The starting design was an 84-residue minibinder modelled against a carboxypeptidase regulatory-like domain-containing protein from Chloroflexota.

The target sequence, possibly one domain of that protein: MAELDLRIRTASLGGFVSDAESELPIVGAKIDIVAGPEEFELKRRIKRQGVSEWEWKHRKERIDRTQSRKDGSYYFANLPPGQYHLRCVAQKREFHYEVAEAEGVIVSPIPEDIAPMTNFVLTPVKPE

The starting binder: QEVEFKQPWVIVYIFLDGRWVEIVYRNVDGRLVAIERRIVSEERVDRLPFNTNGLTPEQIEAIRRMAVADALLVNPDDVDPADQ

Backbone model:
């Protein structure tokens, strides 16, 4: 192993998740990569080998899923360059939010480029 | 300081006092601000891909100094749920 006492990851893409009505950040929202470039799909397929659908669905760490943090921010690191389709879902104790999707999200092949922001502003769905 | 960052997020793992600490930095006007600090397992750290793409040696050294300071602030009860 490396003798460094330090290891670093940088984000490939990310953004913020907020409530459309209150404008407050949404903590714990799930962001999934629905689709990505061929290299990403291959990596996902390799990670999925030998994993049942149930185990995959309930796995805590996946290359295609992240959660928003306390300030509403989320990120994906080490993504291959290309075009991504993202889906964001969140719920609270007494209500949920409309599912939001972002298509055409670009990860640049140039490593020094600033990662673009993809923000999700979620509409609460009131219970009836 | 004079060391500024372009990356919107930098995630750092540092081994200190017998444990790995994950620190999530968000870029605010060129400065990295720690928004989360938590204890993570060595097994998780060993599975993660790491890279310093787009960071200069000066930036990496600045991150190292900040990470030592931030890791000392970790709450011992703040353990990544994925490592439970």
């Amino acid at each position: 192993m490396a003798e460094l006492d330090l290891r670093i990851r940088t984000a490939s893409l990310g953004g913020f998740v907020s409530d459309a009505e209150s404008e407050l950040p949404i903590v714990g929202a799930k962001i999934d990569i629905v689709a990505g470039p061929e290299e990403f799909e291959l990596k996902r397929r390799i990670k999925r080998q030998g994993v049942s659908e149930w185990e995959w669905k309930h796995r805590k760490e996946r290359i295609d899923r992240t959660q928003s943090r306390k300030d509403g921010s989320y990120y994906f690191a080490n993504l291959p360059p290309g075009q991504y389709h993202l889906r964001c879902v969140a719920q609270k104790r007494e209500f949920h939010y409309e599912v939001a999707e972002a298509e055409g999200v670009i990860v640049s092949p140039i490593p020094e480029d600033i990662a673009p922001m993809t923000n999700f502003v979620l509409t609460p769905v009131k219970p009836e | 300081q004079e060391v500024e960052f372009k990356q919107p997020w930098v995630i750092v793992y540092i081994f200190l006092d017998g444990r790995w600490v994950e620190i999530v930095y968000r870029n605010v006007d060129g400065r990295l601000v720690a928004i989360e600090r938590r204890i993570v397992s060595e097994e998780r750290v060993d599975r993660l891909p790491f890279n310093t793409n787009g960071l200069t040696p000066e930036q990496i050294e600045a991150i190292r100094r900040m990470a030592v300071a931030d890791a000392l602030l970790v709450n011992p009860d703040d353990v990544d749920p994925a490592d439970q």

Every structure and every change in binding described here came from prediction, not measurement.

The binder's first strand lay alongside a target strand, with binder I11, Y13 and F15 forming backbone hydrogen bonds to target R9, R7 and D5. Binder W9 rested on the face of the target's sheet, and binder R26 and E36 paired with target D71 and R69. A binder loop containing F50 and N51 met the target strand from its other side. Each variant was made from the baseline, the best design up to that point, and all substitutions were in the binder.

The first variant was R26K/F50I/N51Q. R26 had touched target F16 and formed a salt bridge with D71, F50 had covered target R7, I8 and R9, and N51 had paired backbones with target I8. The change was predicted to be neutral for binding, so the baseline stayed. K26 preserved the arginine's contacts, but I50 made no lasting contact, Q51 only grazed target N78, and binder P49 left that residue. The contacts did not explain why these losses were tolerated.

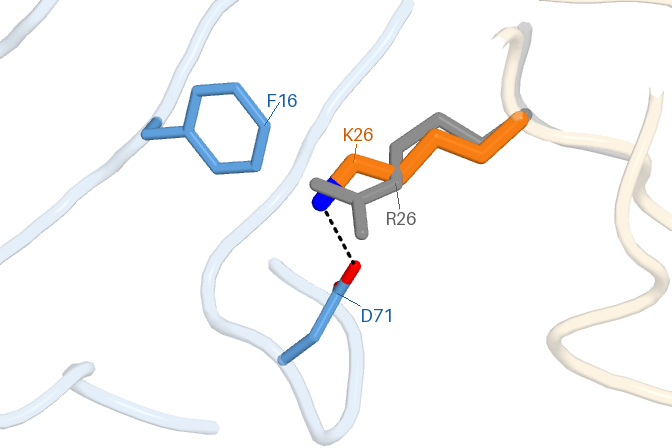
R26K is shown beside target F16 and D71, with the old side chain gray, the new one orange and target residues blue. Each close-up shows one of several predicted models, with close polar atoms joined by dashes; a bond that most other predictions lack is treated as absent in the text.

Y13L/V45A replaced a first-strand tyrosine that lay against target R9 and a first-helix valine that touched target R7. Computed affinity stayed about where it was, and the pair was not kept. L13 lost the R9 contact but retained the backbone pairing with R7, while A45 hydrogen-bonded to R7 through its backbone. Preserving the strand pairing may have been enough.

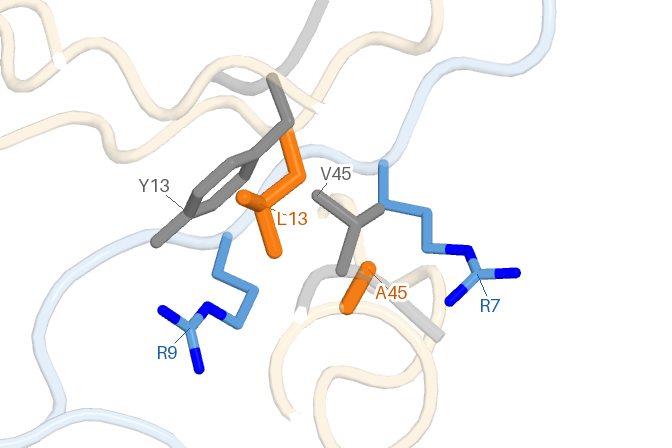
Y13L and V45A are shown with target R7 and R9.

F50Y added a hydroxyl to the loop ring that covered target R7, I8 and R9. This mutant was expected to bind more avidly and became the baseline. Y50 covered the same residues, and elsewhere binder Q84 gained a backbone hydrogen bond to target K60. A more polar ring may suit a site flanked by arginines, though the local contacts offered no clear explanation.

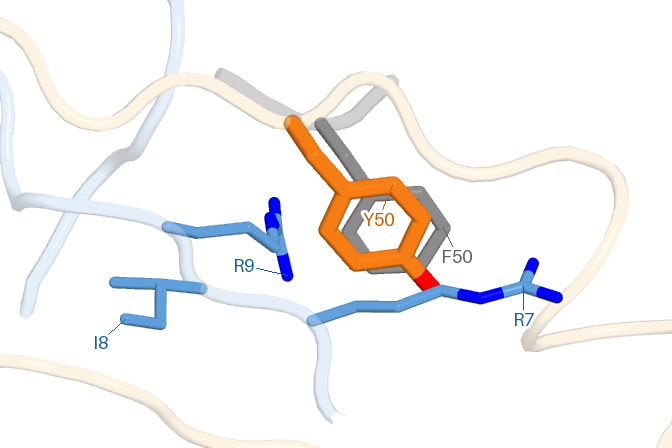
F50Y is shown against target R7, I8 and R9.

R38V removed a third-strand positive charge that sat near another, target R69. In silico, affinity declined relative to the baseline, and R38 stayed. V38 had no lasting target contact, and binder E22 lost its salt bridge to R69. Removing a repulsion looks attractive, but valine may also have disturbed the surrounding arrangement of charges.

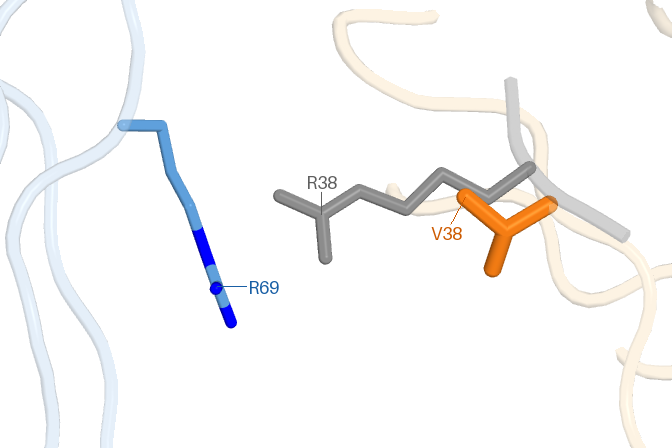
R38V is shown near target R69.

D46S altered a first-helix aspartate that formed a salt bridge with target R7. Predicted binding deteriorated, and the substitution was dropped. S46 did not hold on to the target, binder Y13 lost a hydrogen bond to target R9, and binder W20 and Y50 came away from target R7 and I8, respectively. The aspartate probably helped organize this patch by positioning R7.

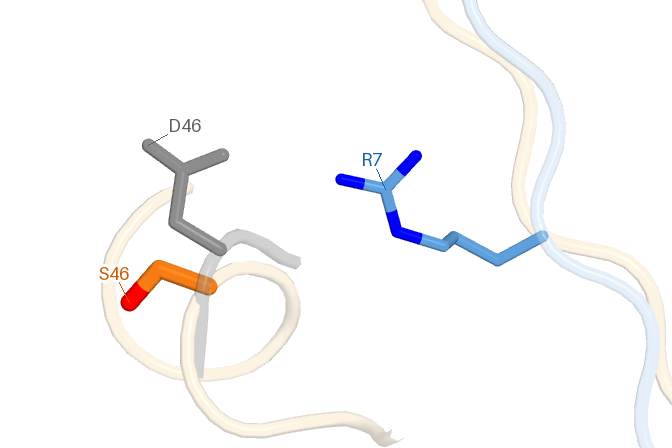
D46S is shown with target R7.

R26Q replaced the second-strand arginine that lay on target F16 and paired with D71. The modelled grip was looser than before, so the arginine remained. Q26 still touched F16 but, being uncharged, could not form the salt bridge, which likely accounted for the loss.

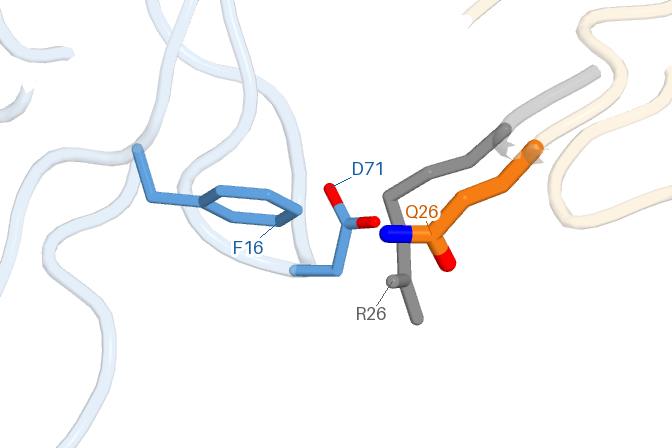
R26Q is shown with target F16 and D71.

R26K, now on its own, put a different positive side chain beside target F16 and D71. The change was predicted to hurt binding and was discarded. K26 kept the salt bridge but lost F16, a contact it had retained in the first variant. Together with R26Q, this suggested that arginine's long side chain and flat, charged tip supplied packing and charge more reliably than either replacement.

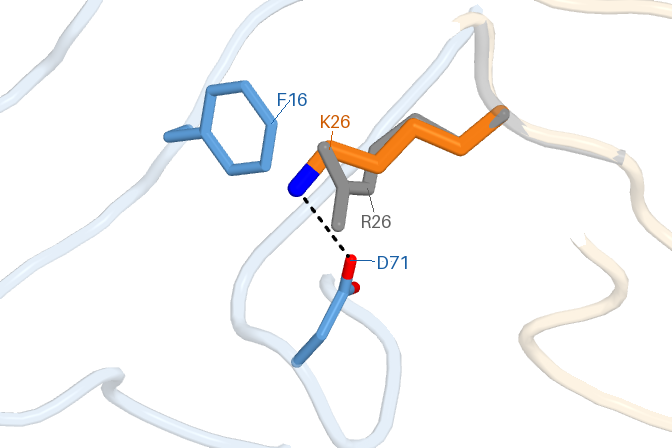
R26K is shown with target F16 and D71.

W9Y changed the first-strand tryptophan that spread over target A11, G14, G15, F16, S73 and M117. Computed affinity fell, and W9 was retained. Y9 rested only on target Y75, although binder V68 gained a contact with target L4. Tyrosine's hydroxyl may have been hard to accommodate on this patch, displacing the ring.

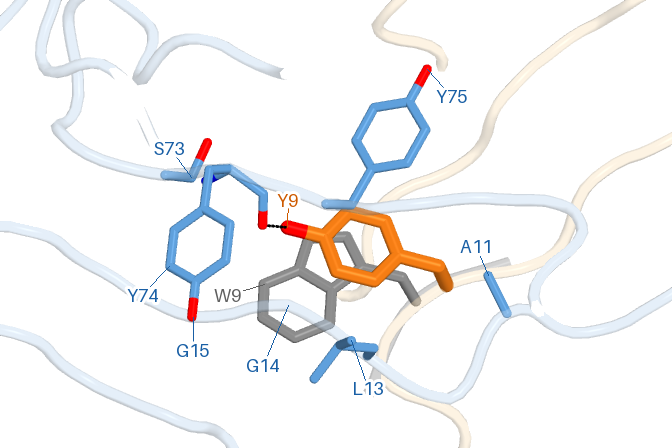
W9Y is shown among target A11, L13, G14, G15, S73, Y74 and Y75.

P49E replaced a loop proline that touched target N78 and hydrogen-bonded to it through the backbone. The mutant was expected to bind more avidly, and P49E joined F50Y in the baseline. E49 kept the N78 contacts and added a backbone hydrogen bond to target R9 and a salt bridge to target K43. Binder L55 reached target T10, while binder E22 and Q84 lost their links to target R69 and K60. The new charge pair and a backbone freed from proline's ring could both have contributed.

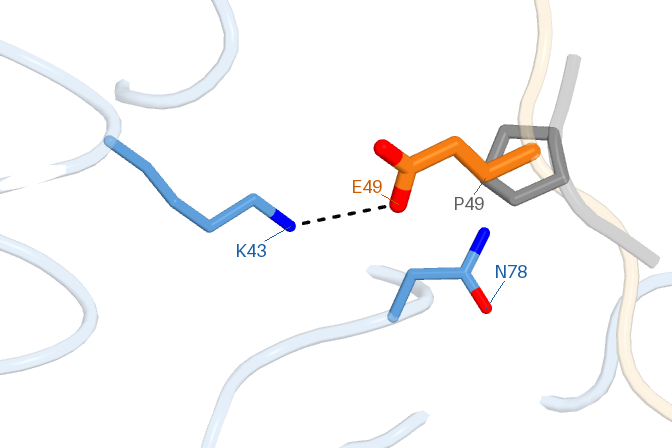
P49E is shown with target K43 and N78.

R26Q/N51E altered the arginine at target F16 and D71 together with a loop asparagine that paired backbones with target I8 and hydrogen-bonded to target T10 and N78. In silico, affinity declined, and the baseline stood. Q26 touched target F16 and M117 without a salt bridge. E51 kept the backbone pairing but lost the other hydrogen bonds, and binder E49 separated from target K43. New packing by binder K6, Q7 and P8 apparently did not compensate. Since R26Q had been unfavorable alone, the share due to N51E was unclear.

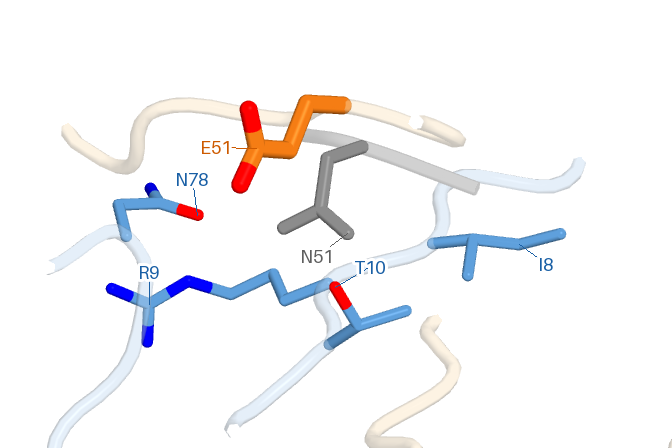
N51E is shown with target I8, R9, T10 and N78.

F15Y/R26I/N51L changed those same two positions, along with F15, whose backbone paired with target D5. Predicted binding deteriorated sharply, and the variant was rejected. It could not be placed reliably on the target, so its contacts were unknown. Hydrophobic side chains at 26 and 51 would remove polar interactions, but no single substitution could be blamed.

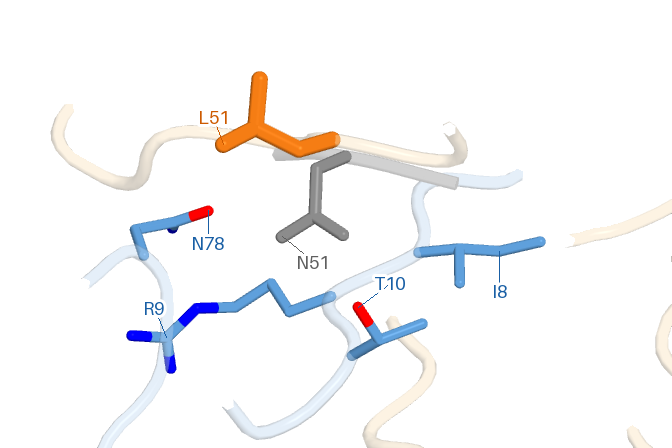
N51L is shown with target I8, R9, T10 and N78, with the variant laid onto the earlier design's pose.

I11V/R26Y/N51I again changed R26 and N51, and shortened I11, which paired backbones with target R9 and lay against R9 and Y75. The modelled grip was far looser, and nothing was carried forward. No trustworthy bound arrangement emerged. Losing arginine and asparagine together was a plausible cause shared with the previous variant, although the smaller valine may have contributed.

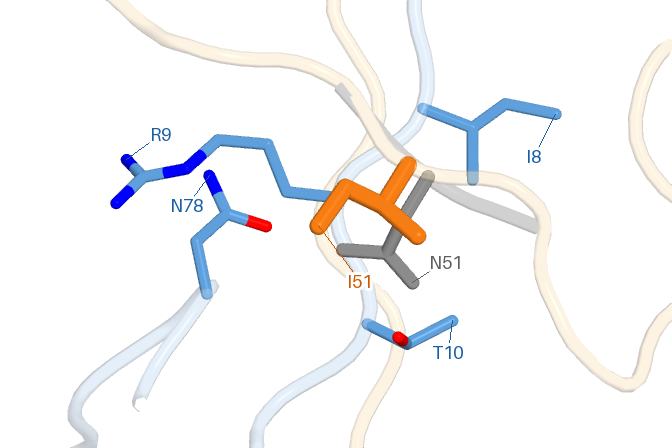
N51I is shown with target I8, R9, T10 and N78.

R47V replaced a first-helix arginine that formed a salt bridge with target E61. The change was computed to be neutral for binding and was not adopted. V47 made no persistent target contact. That bridge seemed dispensable, perhaps because binder R44 also paired with E61.

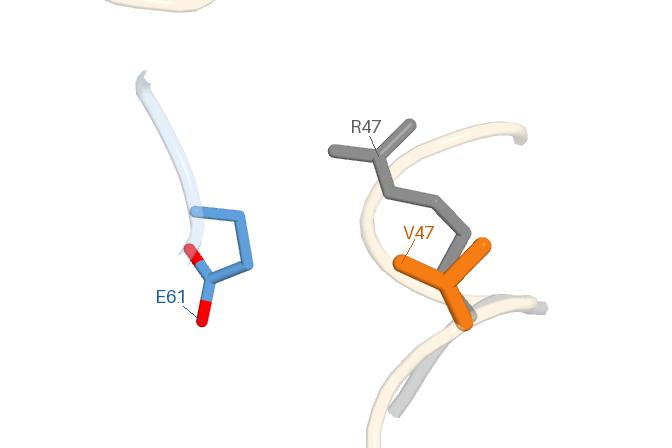
R47V is shown near target E61.

E49Y exchanged the loop glutamate that engaged target R9, K43 and N78. Predicted affinity fell, so E49 stayed. Y49 held on to N78 but lost both the K43 salt bridge and the backbone hydrogen bond to R9. This suggested that the earlier gain involved glutamate itself, beyond the removal of proline.

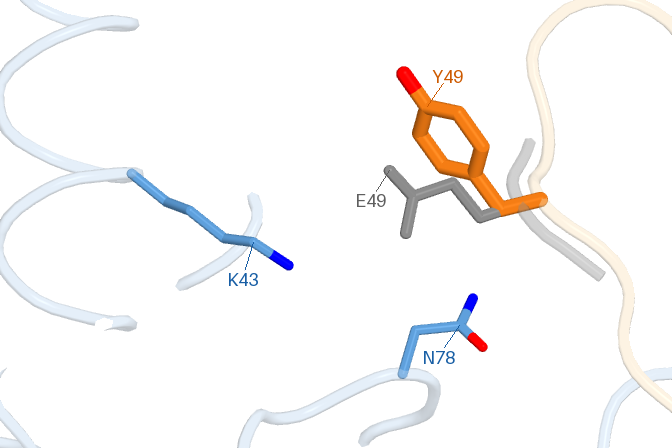
E49Y is shown with target K43 and N78.

F15M/R44A/R64E spanned three sites: F15 paired backbones with target D5, R44 formed a salt bridge with target E61, and R64 in the second helix touched target L6. The mutant was expected to bind much as the baseline did and was set aside. M15 kept the pairing and added packing against D5, A44 only brushed E61, and E64 touched target L4 and L6. Elsewhere, binder Q7 met target T10, while binder E49 and I60 lost their contacts with target R9 and I8. Gains and losses may have cancelled.

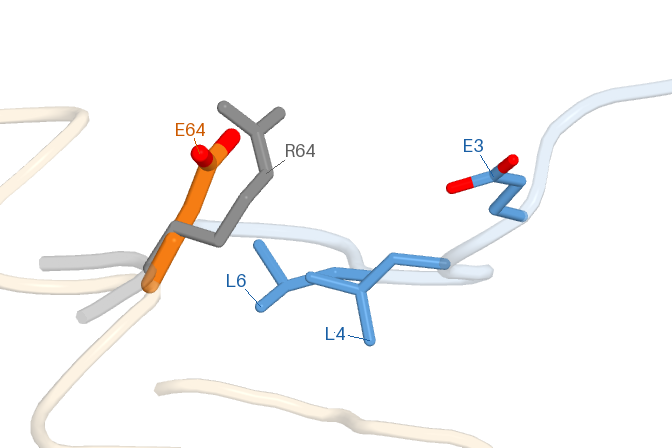
R64E is shown with target E3, L4 and L6.

A82E changed an alanine near the binder's C-terminus that scarcely reached target K60. In silico, affinity was on par with the baseline, which was retained. E82 lay against K60 and made a backbone hydrogen bond to it, but formed no salt bridge. Added contacts on a possibly mobile tail may have been worth little.

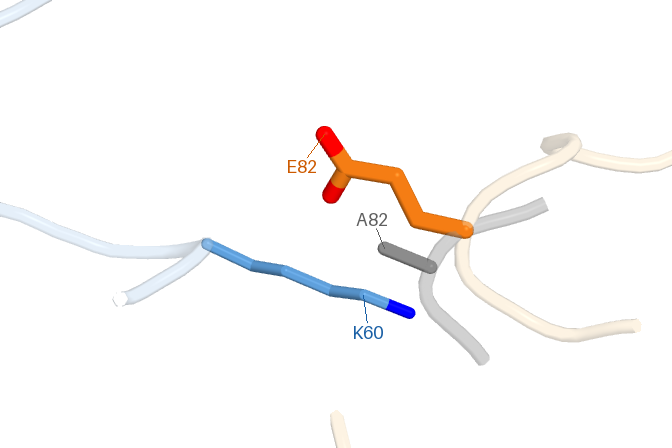
A82E is shown with target K60.

I11G/R26A/E36K altered one residue on each of three strands. I11 had contacted target R9 and Y75, R26 target F16 and D71, and E36 had formed a salt bridge with target R69. Predicted binding deteriorated greatly, and the variant was dropped. Its position on the target was too uncertain to assign contacts. Glycine and alanine would strip away packing, and lysine would face a like charge, but these effects could not be separated.

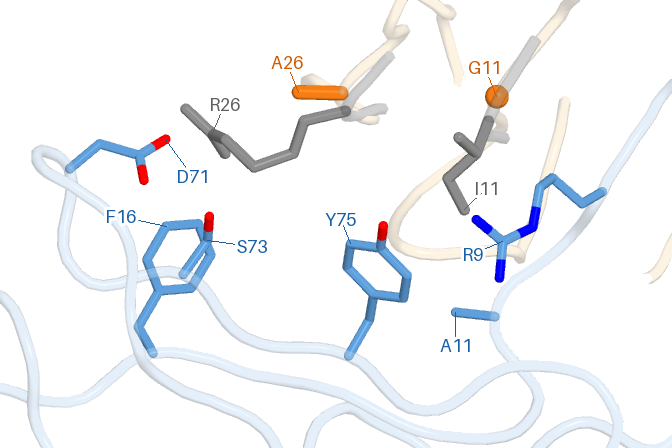
I11G and R26A are shown with target R9, A11, F16, D71, S73 and Y75.

K6E/W9F changed a loop lysine that grazed target I114 and the tryptophan that now lay on target A11, G14, G15, S73, Y75 and M117. The modelled grip was tighter than before, and both substitutions entered the baseline. E6 settled against I114. F9 kept the backbone pairing with A11 and most of the packing, giving up G14 and G15. Binder P8 moved from target I114 to A115 and M117, binder V24 met target Y75, and binder E49 lost its bond to target R9. Lacking tyrosine's hydroxyl, phenylalanine may have fitted the patch while letting its neighbors close in, though neither substitution was tested alone.

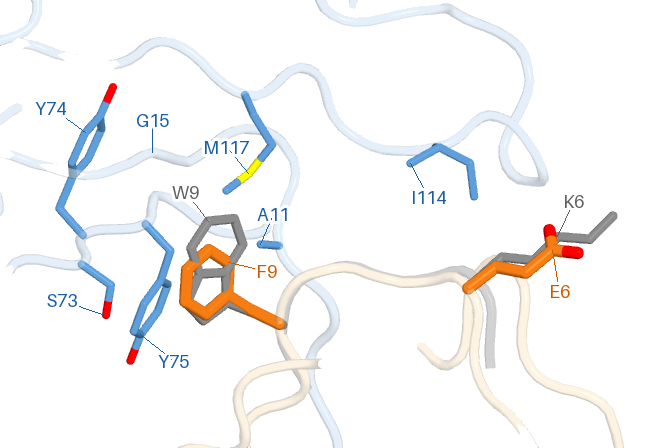
W9F and K6E are shown with target A11, G15, S73, Y74, Y75, I114 and M117.

R38E/E43R/E58A reversed the charge near target R69 and changed two helix glutamates that had no lasting target contact. The change was predicted to help binding and was kept. None of the new residues held a stable contact with the target, and binder I60 left target I8, so direct contacts did not explain the gain. E38 may have offered a longer-range attraction to R69 that valine could not, but the other substitutions might equally have mattered.

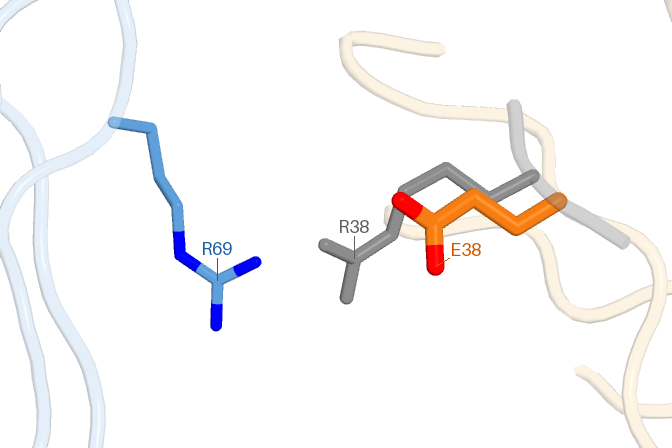
R38E is shown near target R69.

The best design overall carried K6E/W9F/R38E/E43R/P49E/F50Y/E58A. It was predicted to bind far better than the starting design, with a confidently modelled interface.

Its sequence: QEVEFEQPFVIVYIFLDGRWVEIVYRNVDGRLVAIEREIVSERRVDRLEYNTNGLTPAQIEAIRRMAVADALLVNPDDVDPADQ

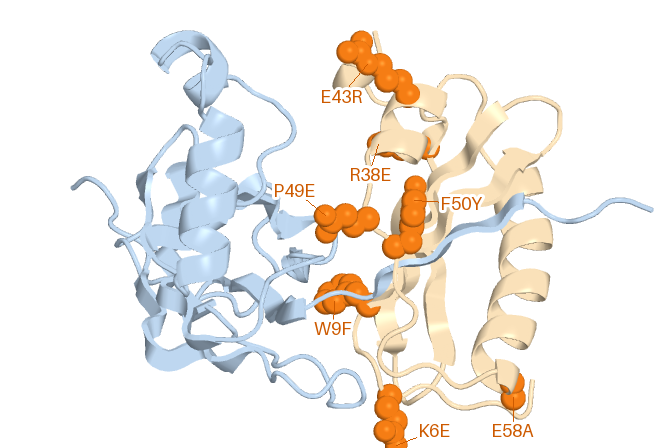
The whole final complex is shown with the target pale blue, the binder pale orange and the side chains that differ from the start as orange spheres.

The predictions favored a binder that held the target's D5 to A11 stretch from both sides, through the backbones of binder positions 9, 11, 13 and 15 on one and position 51 on the other. Among binder side chains, they favored tryptophan or phenylalanine at 9, the latter alongside E6, and tyrosine at 50. They also favored arginine at 26 for target F16 and D71, aspartate at 46 for target R7, and glutamate at 49, although its bridge to target K43 was absent from the final model. Keeping binder I11, E36 and N51, and adding R38E/E43R/E58A, were supported only by combined substitutions.

The binder's contacts with target K60 and E61 appeared more forgiving. The predictions disfavored tyrosine at binder positions 9 or 49, valine at 38, serine at 46, and glutamine or lysine alone at 26. The largest predicted losses came when R26 was replaced by a hydrophobic or aromatic residue along with changes to the first strand and to N51 or E36.